Designing a nanobody against ArsN2

The target was the arsenic resistance N-acetyltransferase ArsN2 from an unclassified Caballeronia.

Target sequence: MLICGAQSADLAQIKALLNENDLPTTDITAQHLGRFLVVRNPQDTIIACVGLERFSDGALLRSLVVAESDRHAGLGRTLLSEAEHAASIDGCTQIWLLTTTAPDFFQRRGYQPIDRSSVPDDVRKSREFSLLCPASATCLHKRLTVICLSERGSP

Starting nanobody, numbered sequentially along the chain: QVQLVESGGGSVQAGGSLRLSCAASGQTFNIKVLGWFRQAPGKEREGVAALYLLNHKTYYADSVKGRFTVSLDNAKNTVYLQMNSLKPEDTALYYCAARESPSSIGIDPEDFDYWGQGTQVTVSA

Folding the sequences together gives this model.
């Protein structure tokens, strides 16, 4: 299975998968899908996704989900790693996220709890941060290693 | 490890069309780019087209722009090269290739990690 960027036609399947897993969907539009990654099974069903929202200092990771029937072989870990990689290529130096149910999963992958007040203002005012996730959700943060781009980025 | 298997090659008259397929299998989650290359007899392997999986960005060699289209069927792990308005100069062994590294842009063969066996395309005048 390949991990690919989402396309606008994927919107309904992504929302269905998120709804089935009690994750917010009301702010997701076709324009948001430019920073979503998806995995499909051979039946052309989206079985996993993850999204990023880009801000000046980094990215907010959101909507990480794997269909219950396909939760095996580390697909969630692989998607998280791929989202971090995509963020690094896009020039992000850090990732924030909110989680109610999976803080141990992210902490094992280098995320650390932080106070929401230490998160940049533009990130804190996003719909995910300010409206969609409960105030009780744990805020986690990871500093990314800068990925060396091709020789195009050489001095 | 990743395995790439091309199909769809053959002989066609100039002006005709062919569609090449490349099925990817194995440890495919780390693939970032799927590309098409070609090598004519006595010439070096050259990049033809590439598809960046994370953002669907495409790259085409100037010699094929407007005639060739790369696309992906993600459900089948298969990348296609639609070749229209074929010319005798397009005659070559066509290779599918995959790259795990995001560190380069474009379609330099040295940057690709996995290669198929190739499929022959022959375009007669």
């Amino acid at each position: 299975m390949l991990i690919c960027g989402a396309q606008s036609a994927d919107l309904a399947q992504i929302k269905a998968l998120l709804n089935e897993n009690d994750l917010p969907t009301t702010d997701i539009t076709a324009q948001h899908l430019g920073r979503f990654l998806v995995v499909r099974n051979p039946q052309d069903t989206i079985i996993a996704c993850v999204g990023l929202e880009r801000f000046s200092d980094g990215a907010l990771l959101r909507s990480l989900v794997v269909a219950e029937s396909d939760r095996h072989a580390g697909l969630g870990r692989t998607l998280l790693s791929e989202a971090e990689h995509a963020a690094s290529i896009d020039g992000c130096t850090q990732i924030w996220l909110l989680t109610t149910t999976a803080p141990d999963f992210f902490q094992r992958r280098g995320y650390q709890p932080i106070d929401r007040s230490s998160v940049p203002d533009d990130v804190r005012k996003s719909r995910e941060f300010s409206l969609l996730c409960p105030a009780s959700a744990t805020c986690l943060h990871k500093r990314l290693t800068v990925i060396c781009l091709s020789e195009r980025g050489s001095p | 490890q990743v395995q790439l298997v091309e199909s769809g090659g053959g002989s066609v008259q100039a002006g005709g069309s062919l569609r090449l397929s490349c099925a990817a299998s194995g440890q495919t989650f780390n693939i970032k780019v799927l590309g098409w290359f070609r090598q004519a007899p006595g010439k070096e392997r050259e990049g033809v087209a590439a598809l960046y999986l994370l953002n669907h960005k495409t790259y085409y060699a100037d010699s094929v722009k407007g005639r060739f289209t790369v696309s992906l069927d993600n459900a089948k792990n298969t990348v296609y090269l639609q070749m229209n308005s074929l010319k005798p100069e397009d005659t070559a062994l066509y290779y599918c290739a995959a790259r795990e590294s995001p560190s380069s842009i474009g379609i330099d063969p040295e940057d690709f990690d996995y290669w198929g066996q190739g499929t022959q395309v022959t375009v007669s005048a």

Every structure and outcome here was computed by a prediction model, and none was measured in a binding experiment.

The first variant made the change F29L in the binder's CDR1, and the modelled interface improved greatly. Phenylalanine had rested against target residues M1, I3, L75 and T78, and leucine kept all but T78. This largely hydrophobic patch may accommodate leucine more easily than a bulky aromatic ring. The variant became the current lead.

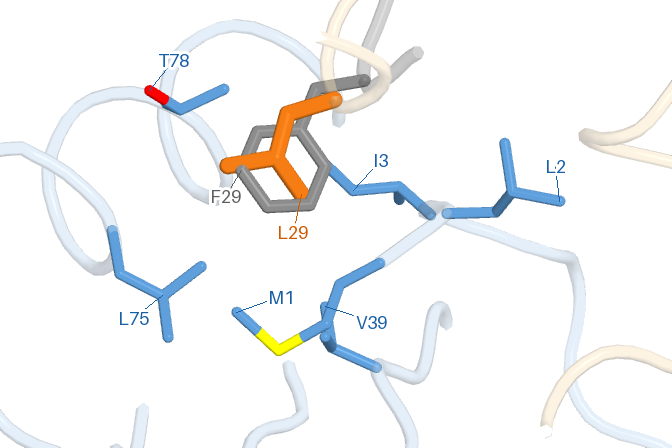
F29L beside target M1, I3, L75 and T78, with the old side chain gray, the new one orange and target residues blue. Throughout, dashed lines are the polar contacts of just the one model drawn; the discussion ignores those that don't recur across predictions.

L29N, at the same position, sharply reduced predicted binding. Leucine had nestled against target M1, I3 and L75, but with asparagine the binder could not be placed reliably. The side chains are similar in size, so the likely problem was a polar amide in a greasy site. Leucine stayed.

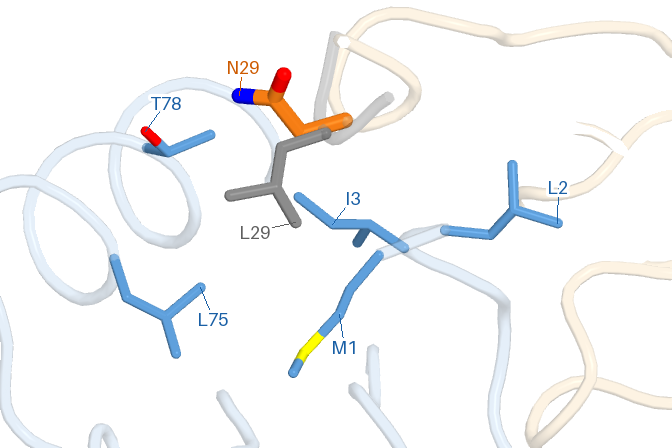
L29N with target M1, I3, L75 and T78.

With L54N in CDR2, the modelled interface deteriorated badly. The binder's leucine had touched L37 on a target strand, and its replacement left no trustworthy binding mode. This position also seemed to need a nonpolar side chain, and the change was dropped.

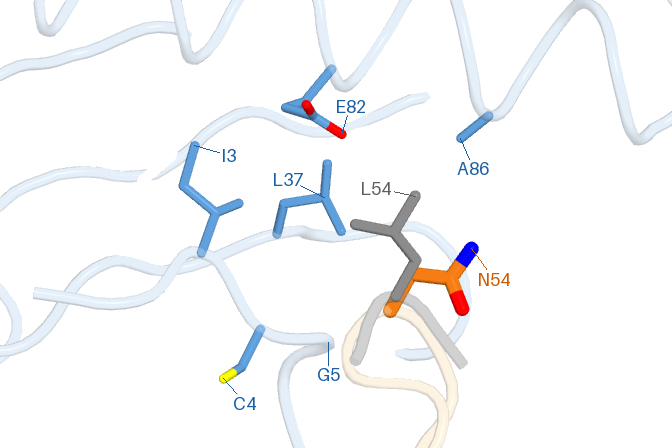
L54N near target G5, L37, E82 and A86.

T28A+L29F left predicted binding far below that of the current lead, with no dependable placement of the binder. Alanine removed the hydroxyl that had hydrogen bonded to the backbone of target M1, while position 29 returned to the less favored phenylalanine. Both changes could have contributed, and neither was kept.

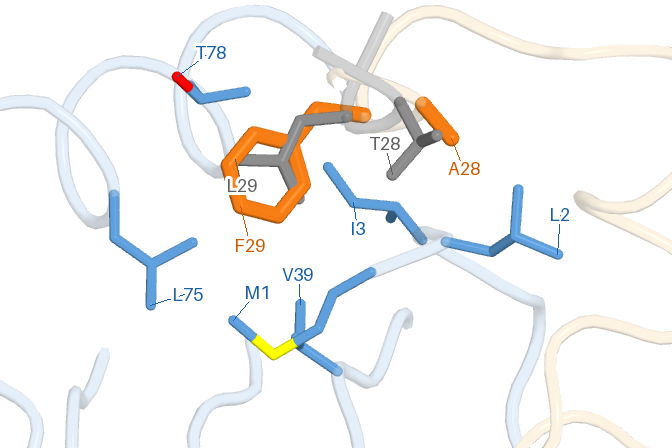
T28A+L29F alongside target M1, I3, L75 and T78.

V33G+D108N, spanning CDR1 and CDR3, improved the modelled interface and became the current lead. Binder position 33 had no consistent target contact before or after. N108, unlike the aspartate, lay against R152 in the target's C-terminal tail. Binder S103 and I105 also gained backbone hydrogen bonds to target S150, and I105 met target L149, while binder P102 left target I89. Engaging the tail probably helped, though neither change can take the credit alone.

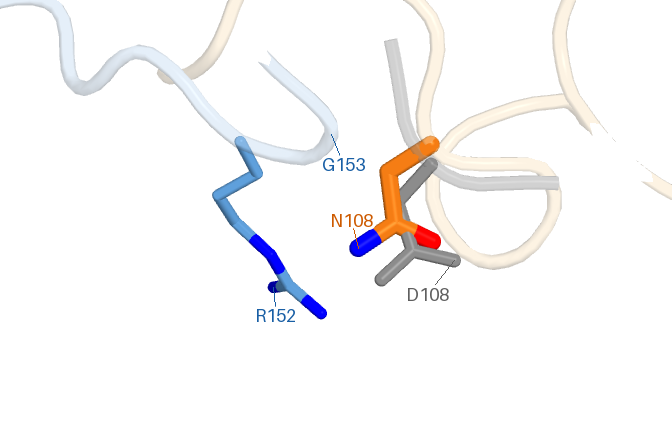
D108N next to target R152 and G153.

Next came S104R+I105V in CDR3, and predicted binding improved. Serine had only grazed target L149 and S150, whereas arginine sat near target R152, a normally unfavorable pairing of like charges. Valine kept isoleucine's contacts with target L149, S150 and E151 but lost its backbone bond to R152, as did binder I107. New packing of binder Y52 on target L149 and binder Y59 on target E151 may have outweighed those costs. Both changes were carried forward.

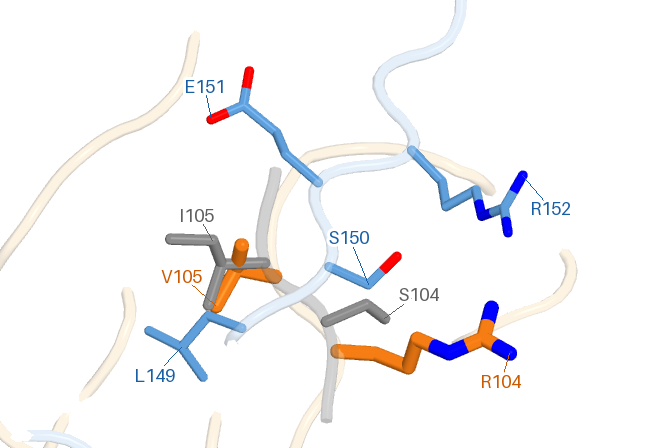
S104R+I105V with target L149, S150, E151 and R152.

N30D in CDR1 reduced predicted binding and was set aside. Both side chains merely brushed target T78, and binder Y52 gained a contact with target I89, so the contacts did not explain the decline.

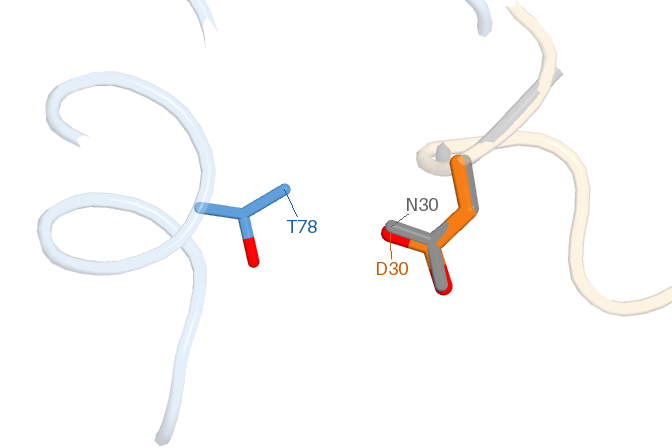
N30D beside target T78.

After I31K, also in CDR1, the modelled interface deteriorated severely. Isoleucine had leaned on target L2, and with lysine the binder's position became uncertain. A charged group was presumably a poor partner for that leucine. The current lead kept I31.

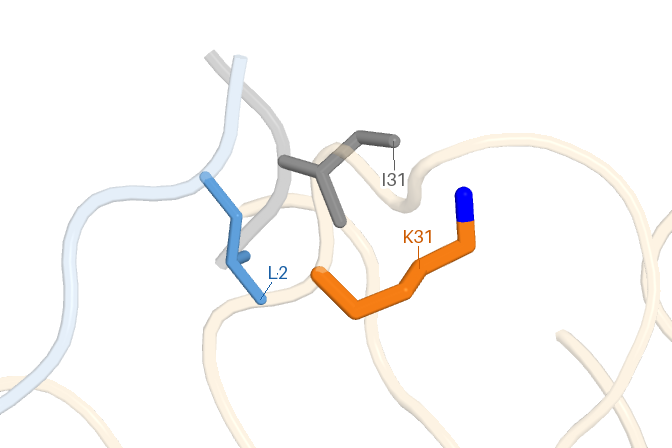
I31K next to target L2.

L54Y+S103D reduced predicted binding. Tyrosine kept leucine's contacts with target L37 and A86 and reached I89, but lost a backbone hydrogen bond to G5. Aspartate gave up serine's backbone bond to target S150 and only skimmed I147, C148 and L149. Gains elsewhere, including a salt bridge from binder K57 to target E151, apparently did not compensate. Either change could have been responsible, and both were discarded.

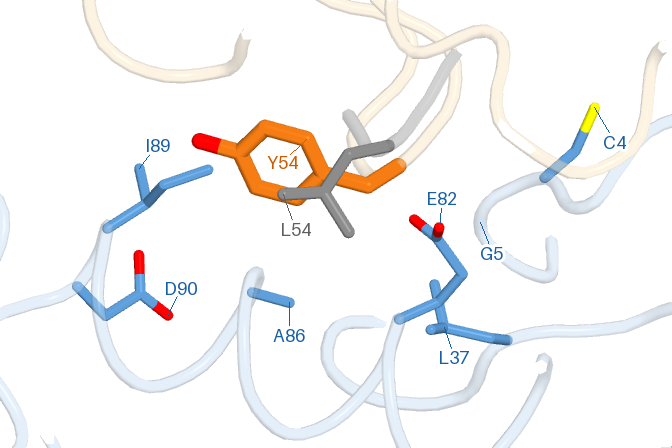
L54Y among target G5, L37, A86 and I89.

With R99D in CDR3, the modelled interface improved markedly, giving a new current lead. Neither residue made steady contact with the target, so the effect was probably indirect. Binder V105 and I107 gained backbone hydrogen bonds to target R152, and binder D111 packed against it, although contacts with target G5 and L149 thinned. Reversing the charge may have reshaped the loop or made it more welcoming to that arginine.

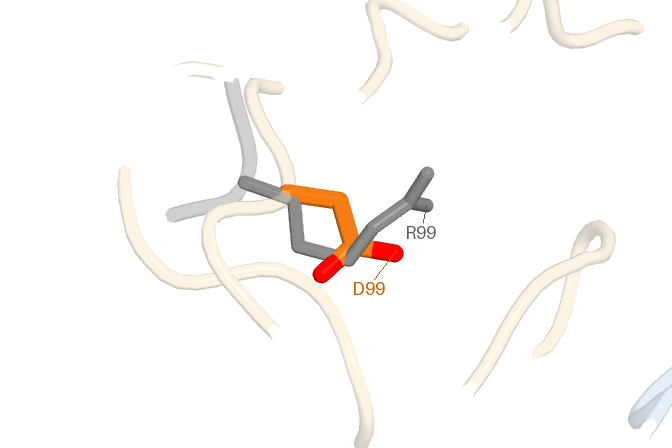
R99D, with no target residue close enough to be drawn.

S103L+V105P greatly reduced predicted binding and was rejected. Both positions had made backbone hydrogen bonds to target S150, with valine also bonding to R152 and touching L149 and E151. Neither replacement held a steady contact. Proline lacks an amide hydrogen and restricts the backbone, which could have broken the pairing, though leucine may have shared the blame.

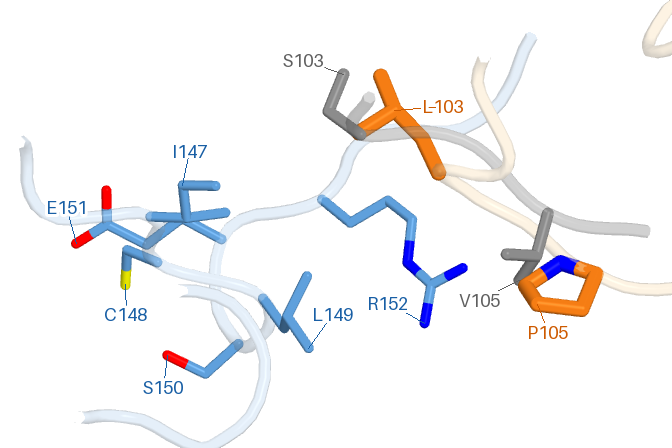
S103L+V105P alongside target residues I147 through R152.

D111W in CDR3 left predicted binding essentially unchanged. Aspartate had formed a salt bridge with target R152, whereas tryptophan spread across S150, E151 and R152. Broader packing, along with new backbone bonds elsewhere, may have offset the lost charge pair. The current lead retained D111.

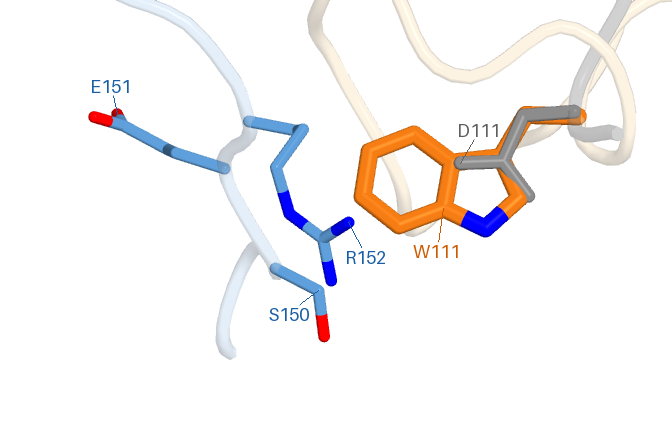
D111W with target S150, E151 and R152.

Under S103G+G106T, the modelled interface deteriorated steeply. Binder position 103 lost its backbone bond to target S150 and only glanced off I89 and E151, while position 106 lost its faint contact with target R152. Adding flexibility at one point and removing it at another may have disturbed the shape of CDR3. Neither change was adopted.

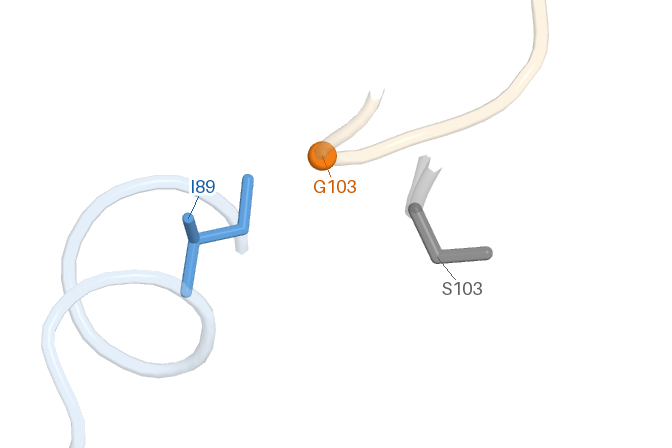
S103G near target I89, with the old binder laid onto the new pose.

L29V reduced predicted binding. In the current lead, leucine touched target M1, I3, L75 and T78. Valine kept M1 and T78 and added a backbone bond to M1, but seemed too short to reach I3 and L75. Leucine remained in place.

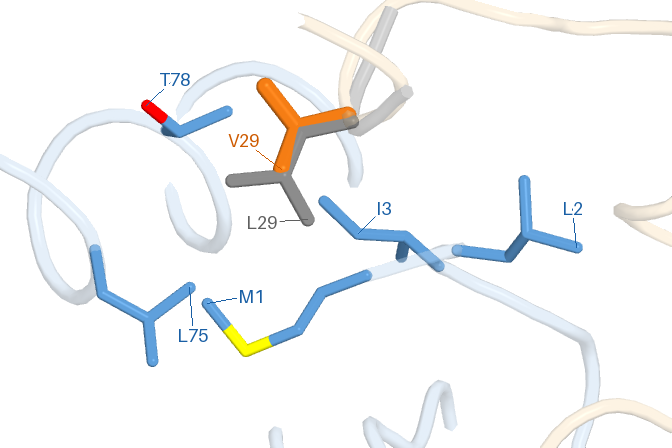
L29V beside target M1, I3, L75 and T78.

N108T made no appreciable difference to the modelled interface. Threonine still rested on target R152, and a hydrogen bond to the backbone of target G153 replaced the backbone bond to R152. It looked like an even trade, and N108 stayed.

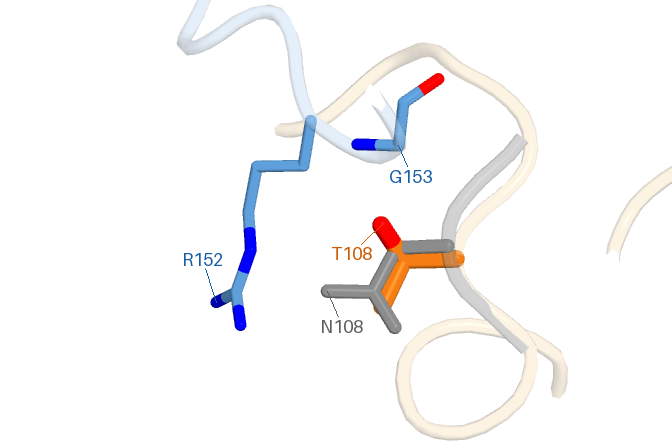
N108T near target R152 and G153.

With D111E, predicted binding was reduced. Glutamate kept the negative charge but lost both the salt bridge and the packing with target R152. Since tryptophan had been tolerated here, staying in contact with the tail seemed to matter more than charge alone. The change was not kept.

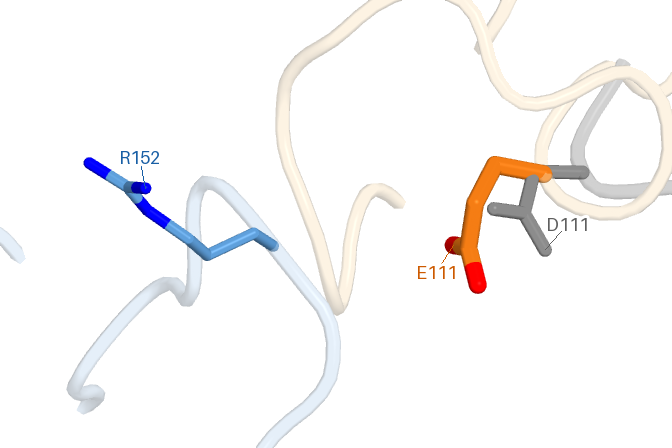
D111E beside target R152.

V105Y+E110D caused a large deterioration in the modelled interface. Tyrosine lost valine's packing and backbone bonds along target L149 to R152 and only grazed I89. Aspartate lost glutamate's salt bridge to target R152. Too much bulk at 105, too little reach at 110, or both could have loosened the tail, and the pair was dropped.

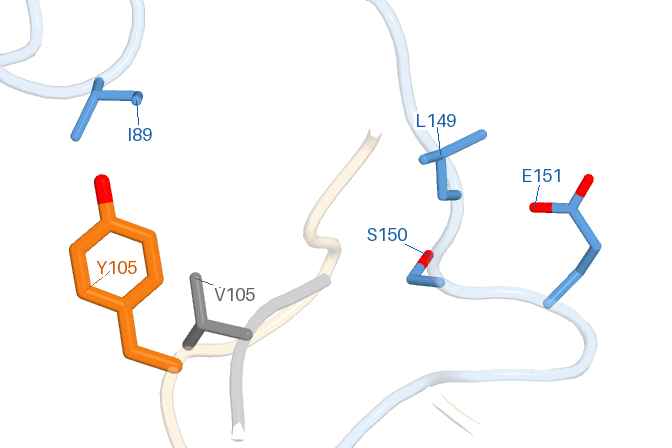
V105Y with target I89, L149, S150 and E151.

The best design overall was F29L+V33G+R99D+S104R+I105V+D108N, with a confidently modelled interface and predicted binding far better than at the start.

Final sequence: QVQLVESGGGSVQAGGSLRLSCAASGQTLNIKGLGWFRQAPGKEREGVAALYLLNHKTYYADSVKGRFTVSLDNAKNTVYLQMNSLKPEDTALYYCAADESPSRVGINPEDFDYWGQGTQVTVSA

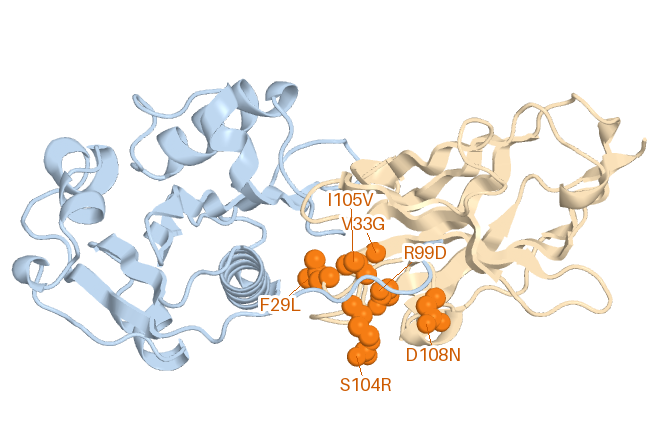
The whole final complex, with the target pale blue, the binder pale orange and side chains that differ from the start as orange spheres.

The predictions favor a binder that holds both ends of this target. Around the target's N-terminus and the neighboring strand and helix, they favor well-fitted hydrophobic side chains: leucine at binder position 29, isoleucine at 31 and leucine at 54. A hydrogen bond from binder T28 to target M1 and a salt bridge from binder K32 to target E82 accompany that packing.

At the target's C-terminal tail, they favor a CDR3 whose backbone pairs with S150 and R152. The best design did this with S103, V105, I107 and N108, and offered E110 and D111 to target R152. Aspartate is strongly preferred to arginine at binder position 99, despite making no steady contact. Position 108 also accepts threonine and 111 tryptophan, both of which stay against target R152.

The changes to avoid, according to the predictions, are polar or charged residues at binder positions 29, 31 and 54, phenylalanine or valine at 29, aspartate at 30 and glutamate at 111. Replacing S103, V105, G106 or E110 also looks risky, although those changes were only tested in pairs.